Student: The target is an ASCH domain-containing protein from Actinomycetes: MTERRINIRKPYFDLIKNGVKTVEVRVGYPGMRKIAAGQVLVFRSGDESCRTEVVKVVEYPSFEAMADAEDIAAIGGDMGRGELLAACRDIYPPEKEALGVLAIHLRRPTT

The starting minibinder is: LEAVKAQLLQIYEDYKVALAGLTSKVERKALTREHIARMKQVIADNGLTSDEEVVEYFEELEENMFLLIADPNNQ

Predicted starting complex, target first:
């Protein structure tokens, strides 16, 4: 698997780096759907980067279905379900949710 | 191909500068839509709407733009 660079906001980058966030939520852009188990994702925020490996990708028809099935703390740390849904919908316009919601499960590689 | 990616990046950098001057959520969302539309137009004008590399680069920039406007209150 080749490395794939992904830009992410600093707060979520920090959650990945500290091990709290192990699930990244994206919408089903064709390019995002190429991400598969075993792929290395390098998350970037400014000059910082964090190397992860995809454990699995689970697709959901909506953010609500995803929030019902996934561990919300693994996505957003201290966020509640309502906060997570509001954040997802504030990030993505409704037409993007229709692409499908991807829960990308991550692990940190051994140093 | 690299020239088009450079144009998309320039639009994104201009967006970040303009976004920093706005505090209204309505204005920030409008600015975001405008810059996304400009990026899409650049891709279409160059005949690259099916080019996997350019589309993936645009999608990365687009998602970053969405993330920027979603976090005016996240300190």
């Amino acid at each position: 698997m080749t490395e794939r660079r992904i830009n992410i906001r600093k707060p979520y980058f920090d959650l990945i780096k500290n091990g709290v966030k192990t699930v990244e939520v994206r919408v089903g852009y064709p390019g995002m759907r190429k991400i598969a188990a075993g792929q290395v994702l390098v998350f970037r925020s400014g000059d910082e980067s964090c190397r992860t490996e995809v454990v699995k990708v689970v697709e959901y028809p909506s953010f609500e279905a995803m929030a019902d099935a996934e561990d919300i703390a693994a996505i957003g740390g201290d966020m509640g379900r309502g906060e997570l849904l509001a954040a997802c919908r504030d990030i993505y316009p409704p037409e993007k949710e229709a692409l499908g919601v991807l829960a990308i499960h991550l692990r940190r590689p051994t140093t | 191909l690299e020239a088009v990616k450079a144009q998309l990046l320039q639009i994104y950098e201009d967006y970040k500068v303009a976004l920093a001057g706005l505090t209204s959520k309505v204005e920030r969302k409008a600015l975001t839509r405008e810059h996304i539309a400009r990026m899409k137009q650049v891709i279409a004008d160059n005949g690259l709407t099916s080019d996997e590399e350019v589309v993936e680069y645009f999608e990365e920039l687009e998602e970053n733009m969405f993330l920027l406007i979603a976090d005016p209150n996240n300190q």

All structures and outcomes here come from computed predictions, not from measurements.

What happens with glutamine in place of the binder's Glu13 and serine in place of Glu60?

Tutor: Computed binding stays about the same, so the starting binder remains the parent sequence. Position 13 has no steady target contact either way. Ser60 loses a hydrogen bond to target Asn7, and binder Asn64 and Leu67 lose some packing, apparently at little cost.

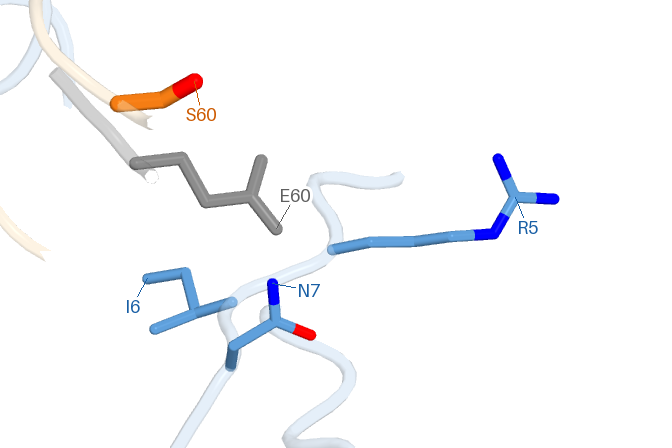
Serine in place of Glu60 near target Arg5, Ile6 and Asn7, with the old side chain gray, the new orange and the target blue. Here and below, any dashes link polar atoms that lie close in one sampled model; the text goes by what most predictions agree on, which may be fewer bonds.

Student: What about aspartate in place of Glu56 and histidine in place of Glu59?

Tutor: The pair is expected to help, and both mutations are kept. On the binder's third helix, the shorter Asp56 leaves target Gly31 but retains the salt bridge to target Lys34. His59 lies against target Tyr29 and Pro30, where glutamate reaches only the tyrosine. A ring may suit those two rings, though neither mutation is tested alone.

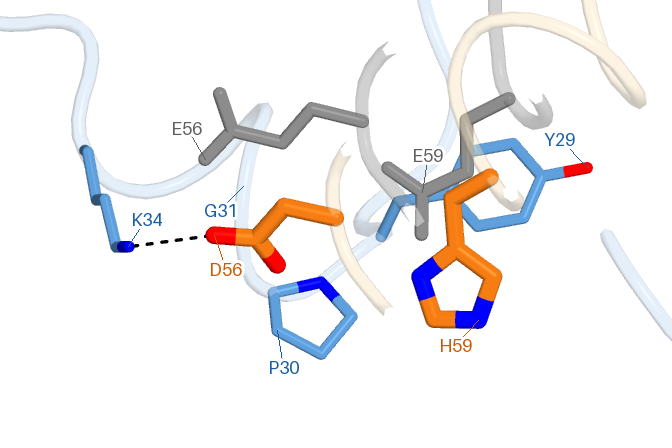
Aspartate in place of Glu56 and histidine in place of Glu59, by target Tyr29, Pro30, Gly31 and Lys34.

Student: And isoleucine in place of Ala70?

Tutor: Predicted binding hardly moves, so alanine stays. Late in the third helix, isoleucine touches target Arg9 as well as Asp90 and Ile91, and binder Asn74 gains hydrogen bonds to target Ile8 and Ser45. The added contacts bring no evident benefit.

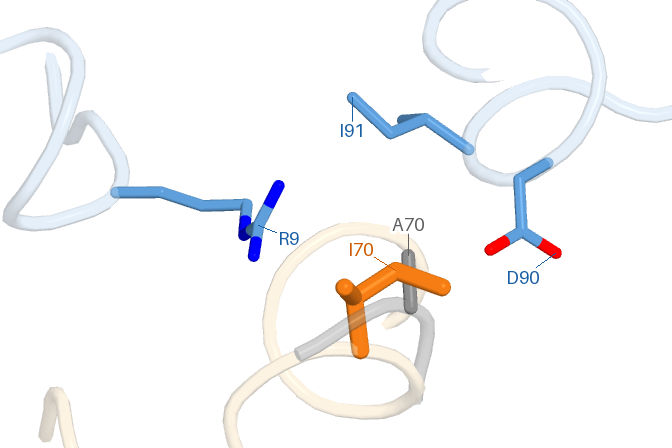
Isoleucine in place of Ala70, beside target Arg9, Asp90 and Ile91.

Student: What does leucine in place of Glu63 do?

Tutor: Computed binding goes down sharply, and the mutation is dropped. Glu63, midway along the third helix, nestles among target Arg26, Tyr29 and Tyr92, forming a salt bridge to the first and a hydrogen bond to the last. Leucine can make neither bond, which may be why this design has no reliable placement.

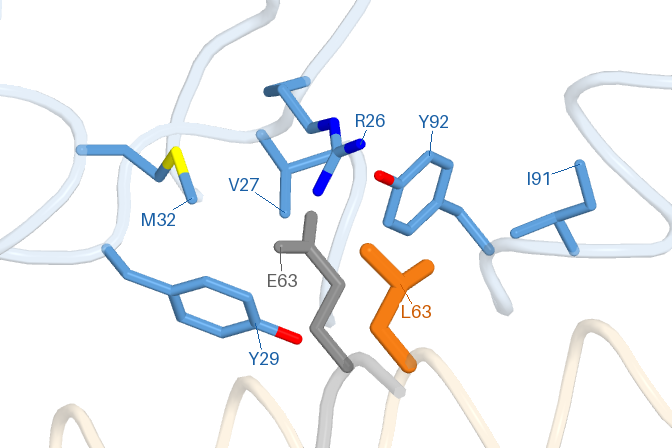
Leucine in place of Glu63, near target Arg26, Tyr29 and Tyr92.

Student: How about alanine in place of Glu27?

Tutor: No real change is expected, and the parent sequence stands. Neither side chain at this second-helix position steadily touches the target.

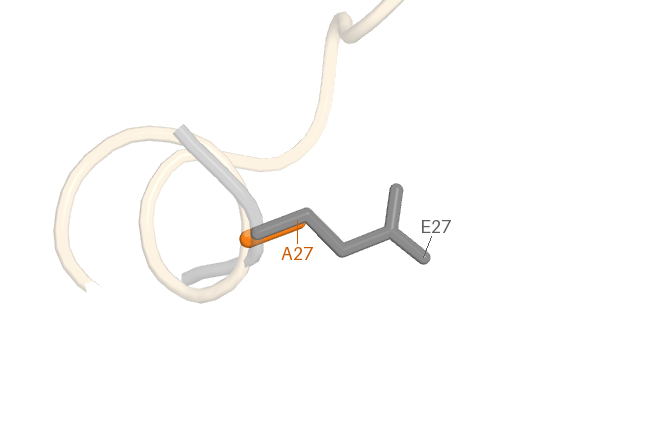
Alanine in place of Glu27, with no target residue close enough to draw.

Student: Tyrosine in place of His59, with methionine in place of Asp71?

Tutor: That is expected to hurt, so neither is kept. Tyr59 still meets target Tyr29 and Pro30, and Met71, in the loop after the third helix, still meets target Arg9. Elsewhere, binder Glu52 loses its salt bridge to target Lys34, and binder Glu63 and Ala70 lose some packing. The larger ring or the missing charge could be responsible.

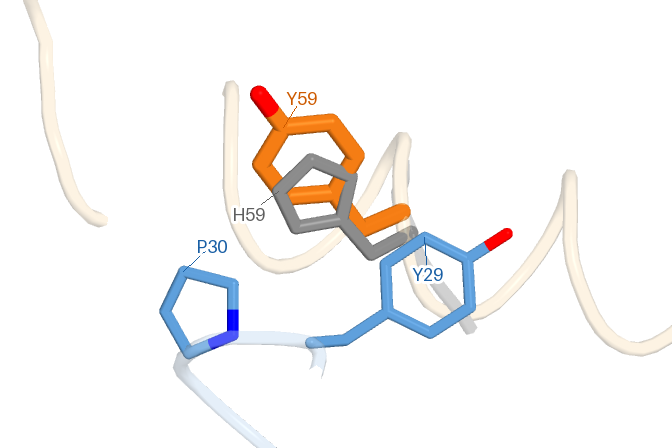
Tyrosine in place of His59, beside target Tyr29 and Pro30.

Student: What follows from lysine in place of Leu67?

Tutor: Computed binding goes far down, and leucine stays. From the third helix, Leu67 rests against target Asn7 and Ile91; with lysine, the bound arrangement is uncertain. A positive charge probably sits poorly on this partly nonpolar patch near target arginines.

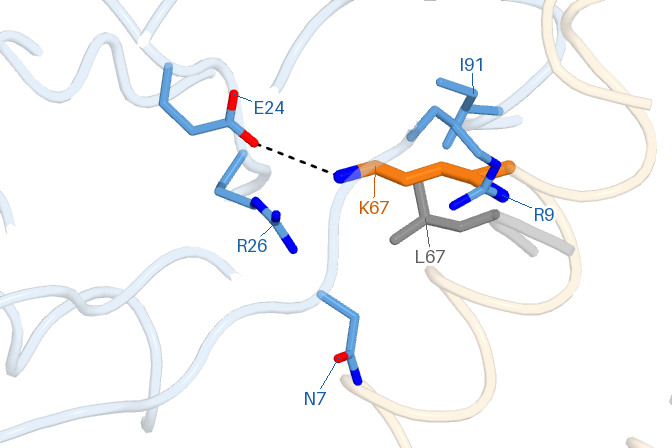
Lysine in place of Leu67, near target Asn7, Arg9, Arg26 and Ile91.

Student: And arginine in place of Lys29, with isoleucine in place of Ala70?

Tutor: Computed binding goes up, and both enter the parent sequence. Lys29, on the second helix, has no steady contact just before this change, whereas arginine forms a salt bridge with target Asp90 and hydrogen-bonds to its backbone. Ile70 trades target Ile91 for Arg9 while keeping Asp90. Since isoleucine alone makes little difference, the gain likely comes from arginine or the combination.

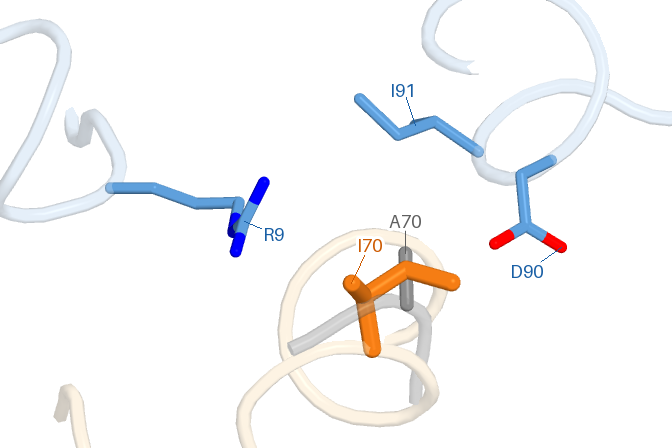
Isoleucine in place of Ala70, with target Arg9, Asp90 and Ile91.

Student: What about valine in place of Leu67 and asparagine in place of Asp71?

Tutor: They are expected to hurt badly and are discarded. The shorter Val67 keeps target Arg9 but no longer reaches target Ile91. Asp71 only grazes that arginine here, and asparagine has no steady contact. Lost reach and lost charge may both matter.

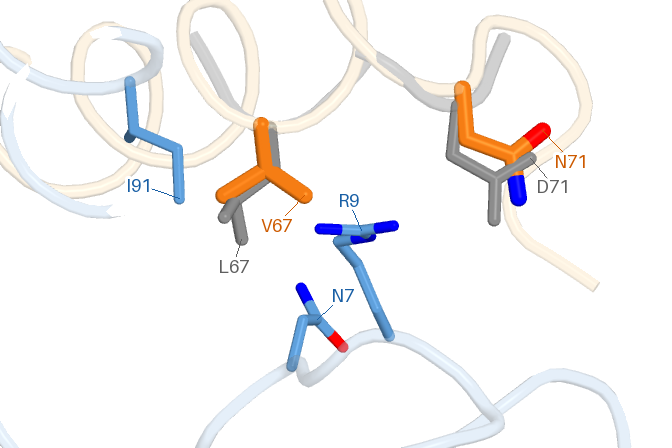
Valine in place of Leu67 and asparagine in place of Asp71, near target Asn7, Arg9 and Ile91.

Student: Glutamate in place of His59, with alanine in place of Ile70?

Tutor: Modelled binding goes down, so the parent sequence holds. Glu59 touches target Tyr29 but misses Pro30. Ala70 rests on target Asp90 and Ile91 and makes a backbone hydrogen bond to target Arg9, but that arginine loses its packing with binder positions 67 and 70. Either reversal could contribute.

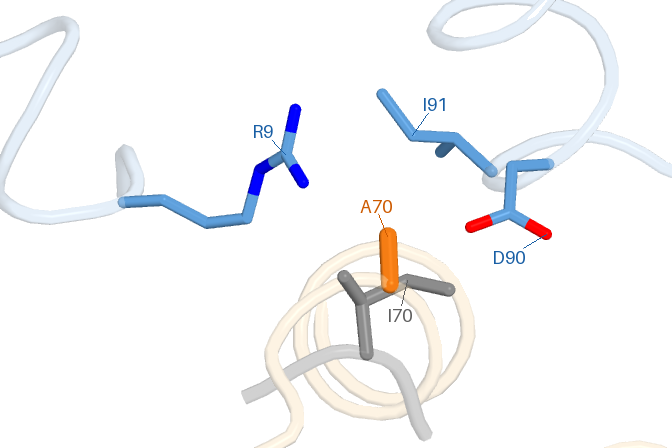
Alanine in place of Ile70, beside target Arg9, Asp90 and Ile91.

Student: How does the design fare with alanine in place of Gln41 and glutamate in place of His59?

Tutor: Its computed binding goes down, and it is set aside. Position 41, on the second helix, has no steady target contact either way. Glu59 again misses target Pro30, and binder Glu63 loses packing against target Arg26, making position 59 the likelier cause.

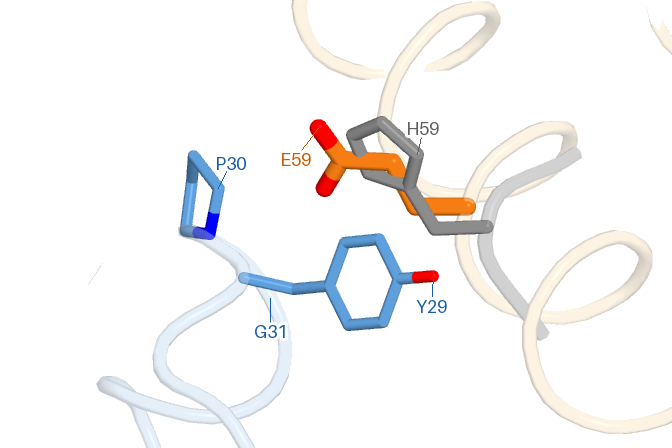
Glutamate in place of His59, near target Tyr29, Pro30 and Gly31.

Student: Tyrosine in place of Glu63 and leucine in place of Phe66?

Tutor: This pair is expected to hurt greatly and is not kept. No dependable complex emerges, so the new contacts are unknown. Tyrosine removes the charge that pairs with target Arg26, and leucine removes the ring lying against target Ile91, Pro93 and Lys96. Their effects cannot be separated.

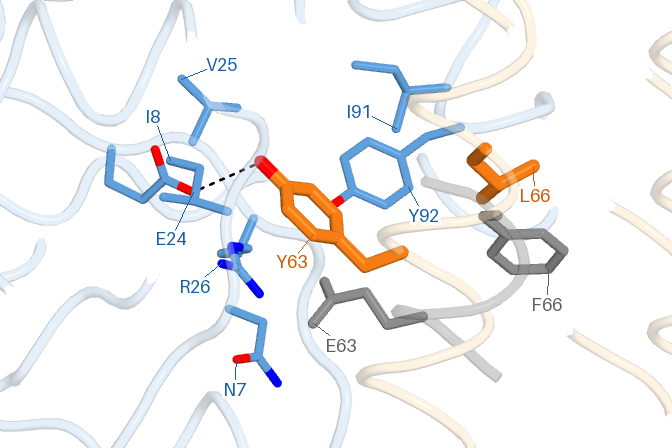
Tyrosine in place of Glu63 and leucine in place of Phe66, near target Arg26, Ile91 and Tyr92.

Student: What does serine in place of Asp51 do?

Tutor: It is expected to help, and Ser51 is carried forward. Neither residue, in the loop before the third helix, steadily touches the target, so the contacts do not explain the gain.

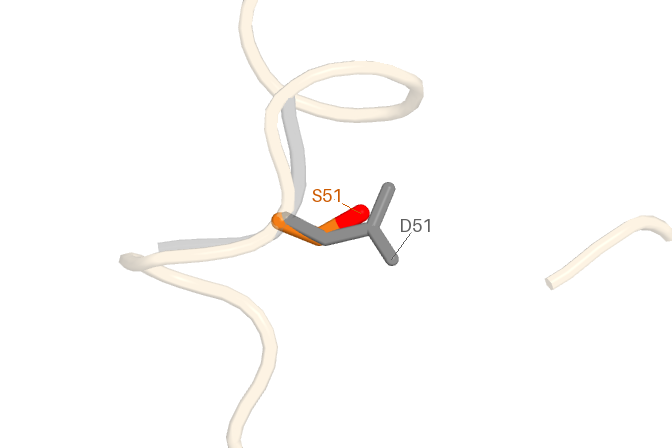
Serine in place of Asp51, with no target residue in drawing range.

Student: And glutamate in place of both Asp56 and His59?

Tutor: Computed binding goes down, leaving the parent sequence unchanged. Glu56 regains target Gly31 and keeps the salt bridge to target Lys34, while Glu59 loses target Pro30. This mirrors the earlier gain from the opposite mutations.

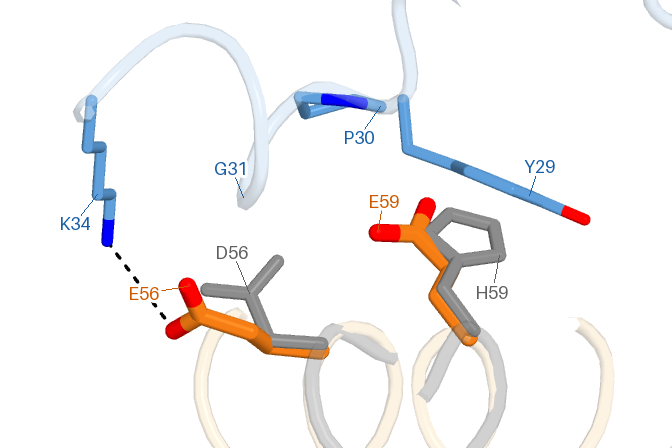
Glutamate in place of Asp56 and His59, by target Tyr29, Pro30, Gly31 and Lys34.

Student: What about a repeat of alanine in place of Gln41 with glutamate in place of His59?

Tutor: Again it is expected to hurt and is dropped. Position 41 still lacks a steady contact, and position 59 again gives up target Pro30.

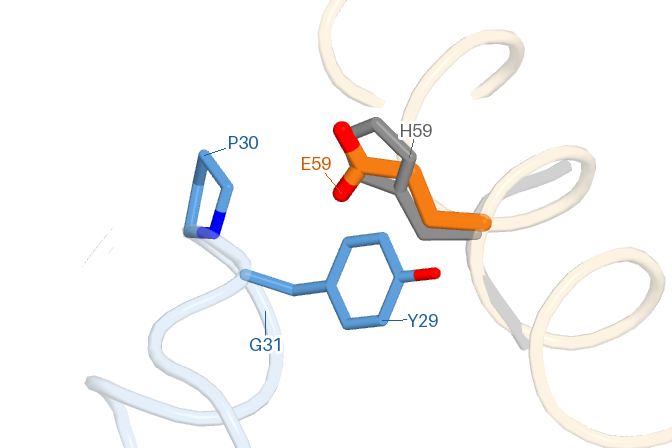
Glutamate in place of His59, beside target Tyr29, Pro30 and Gly31.

Student: Valine in place of Leu19, with alanine in place of Gly21?

Tutor: Computed binding goes up substantially, and both are kept. These first-helix positions have no steady target contact before or after, although binder Asn74 moves a hydrogen bond from the backbone of target Ile8 to that of Gly46. Alanine generally favors helices more than glycine and might steady the fold, but the contacts do not account for so large a gain.

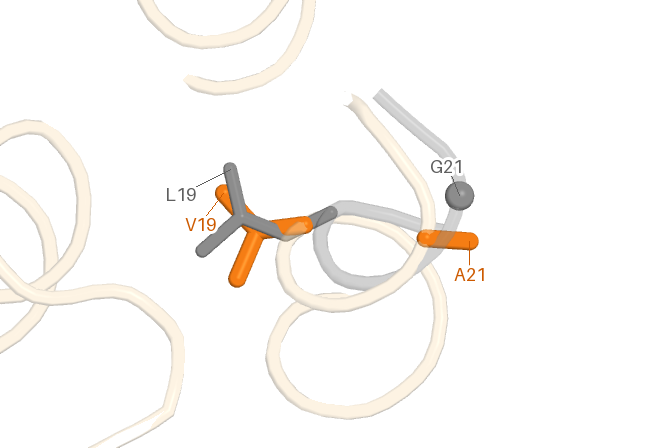
Valine in place of Leu19 and alanine in place of Gly21, with no target residue nearby.

Student: What happens with arginine in place of Lys25 and asparagine in place of Asp71?

Tutor: Predicted binding goes down steeply, so neither stays. On the second helix, Arg25 preserves the salt bridge to target Asp90. In this parent sequence Asp71 lies against target Arg9 and pairs with its charge, whereas neutral asparagine only brushes it. Binder Leu67 also loses target Asn7, and binder Asn74 loses its hydrogen bonds to target Ser45 and Gly46. The missing charge may loosen the binder's tail, though Arg25 could contribute.

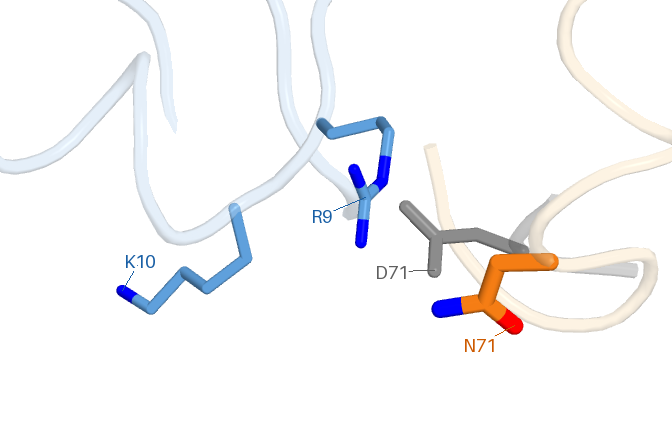
Asparagine in place of Asp71, near target Arg9 and Lys10.

Student: And alanine in place of both Val26 and Gln41?

Tutor: Computed binding is about level, and the parent sequence is retained. Neither second-helix position steadily engages the target, before or after. That further implicates Glu59 in the earlier designs containing Ala41.

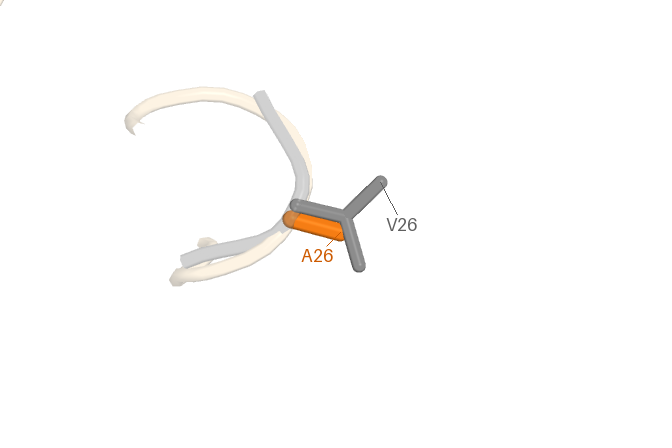
Alanine in place of Val26, with no target residue near enough to show.

Student: Tyrosine in place of His59, with isoleucine in place of Glu63?

Tutor: Together they are expected to hurt severely, and both are rejected. Tyr59 keeps target Tyr29 and Pro30, but Ile63 merely touches target Tyr92, without glutamate's salt bridge or hydrogen bond. Binder Glu62 loses packing with target Tyr29, and binder Asp71 parts from target Arg9. Every design lacking Glu63 fares far worse, which points toward that mutation.

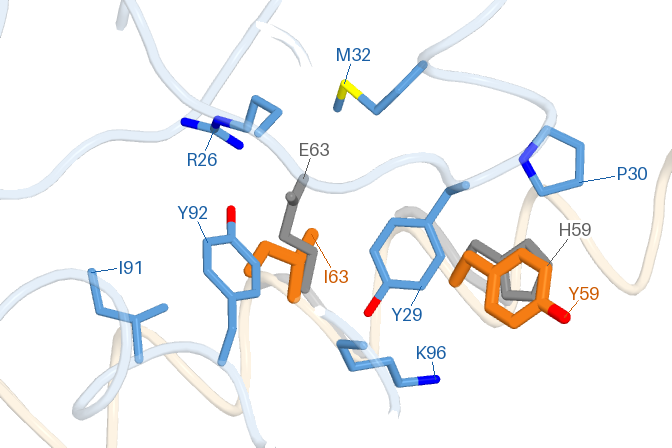
Isoleucine in place of Glu63 and tyrosine in place of His59, near target Arg26, Tyr29, Pro30 and Tyr92.

Student: Which design comes out best overall?

Tutor: The one carrying Val19, Ala21, Arg29, Ser51, Asp56, His59 and Ile70. Its interface is confidently modelled, and its predicted binding is far better than at the start: LEAVKAQLLQIYEDYKVAVAALTSKVERRALTREHIARMKQVIADNGLTSSEEVVDYFHELEENMFLLIIDPNNQ

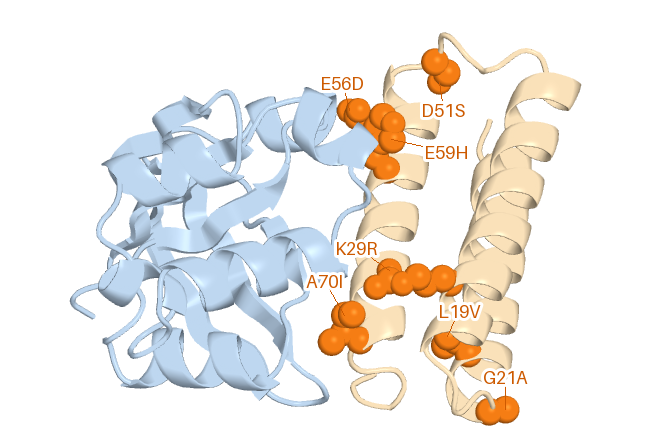
The final complex, with the target pale blue, the binder pale orange and side chains that differ from the start as orange spheres.

Student: So what does this target want from a binder?

Tutor: The predictions favor a helix with acidic side chains facing the target's positive charges, alongside a nonpolar patch. Binder Glu63 appears central, bonding to target Arg26 and Tyr92. Binder Glu52 and Asp56 pair with target Lys34, binder Glu62 with target Lys96, and binder Asp71 with target Arg9. The binder's aromatic Phe66 and aliphatic Leu67 cover target Ile91.

They also favor histidine at 59 against target Tyr29 and Pro30, and positive side chains at 25 and 29 facing target Asp90, with binder Ile70 alongside. Away from the interface, Ser51 and the Val19 and Ala21 pair are expected to help, for uncertain reasons.

The predictions argue against uncharged replacements for Glu63 and against lysine at 67. Designs with valine at 67, glutamate or tyrosine at 59, or a neutral residue at 71 also fare worse, though each of those comes with a second mutation.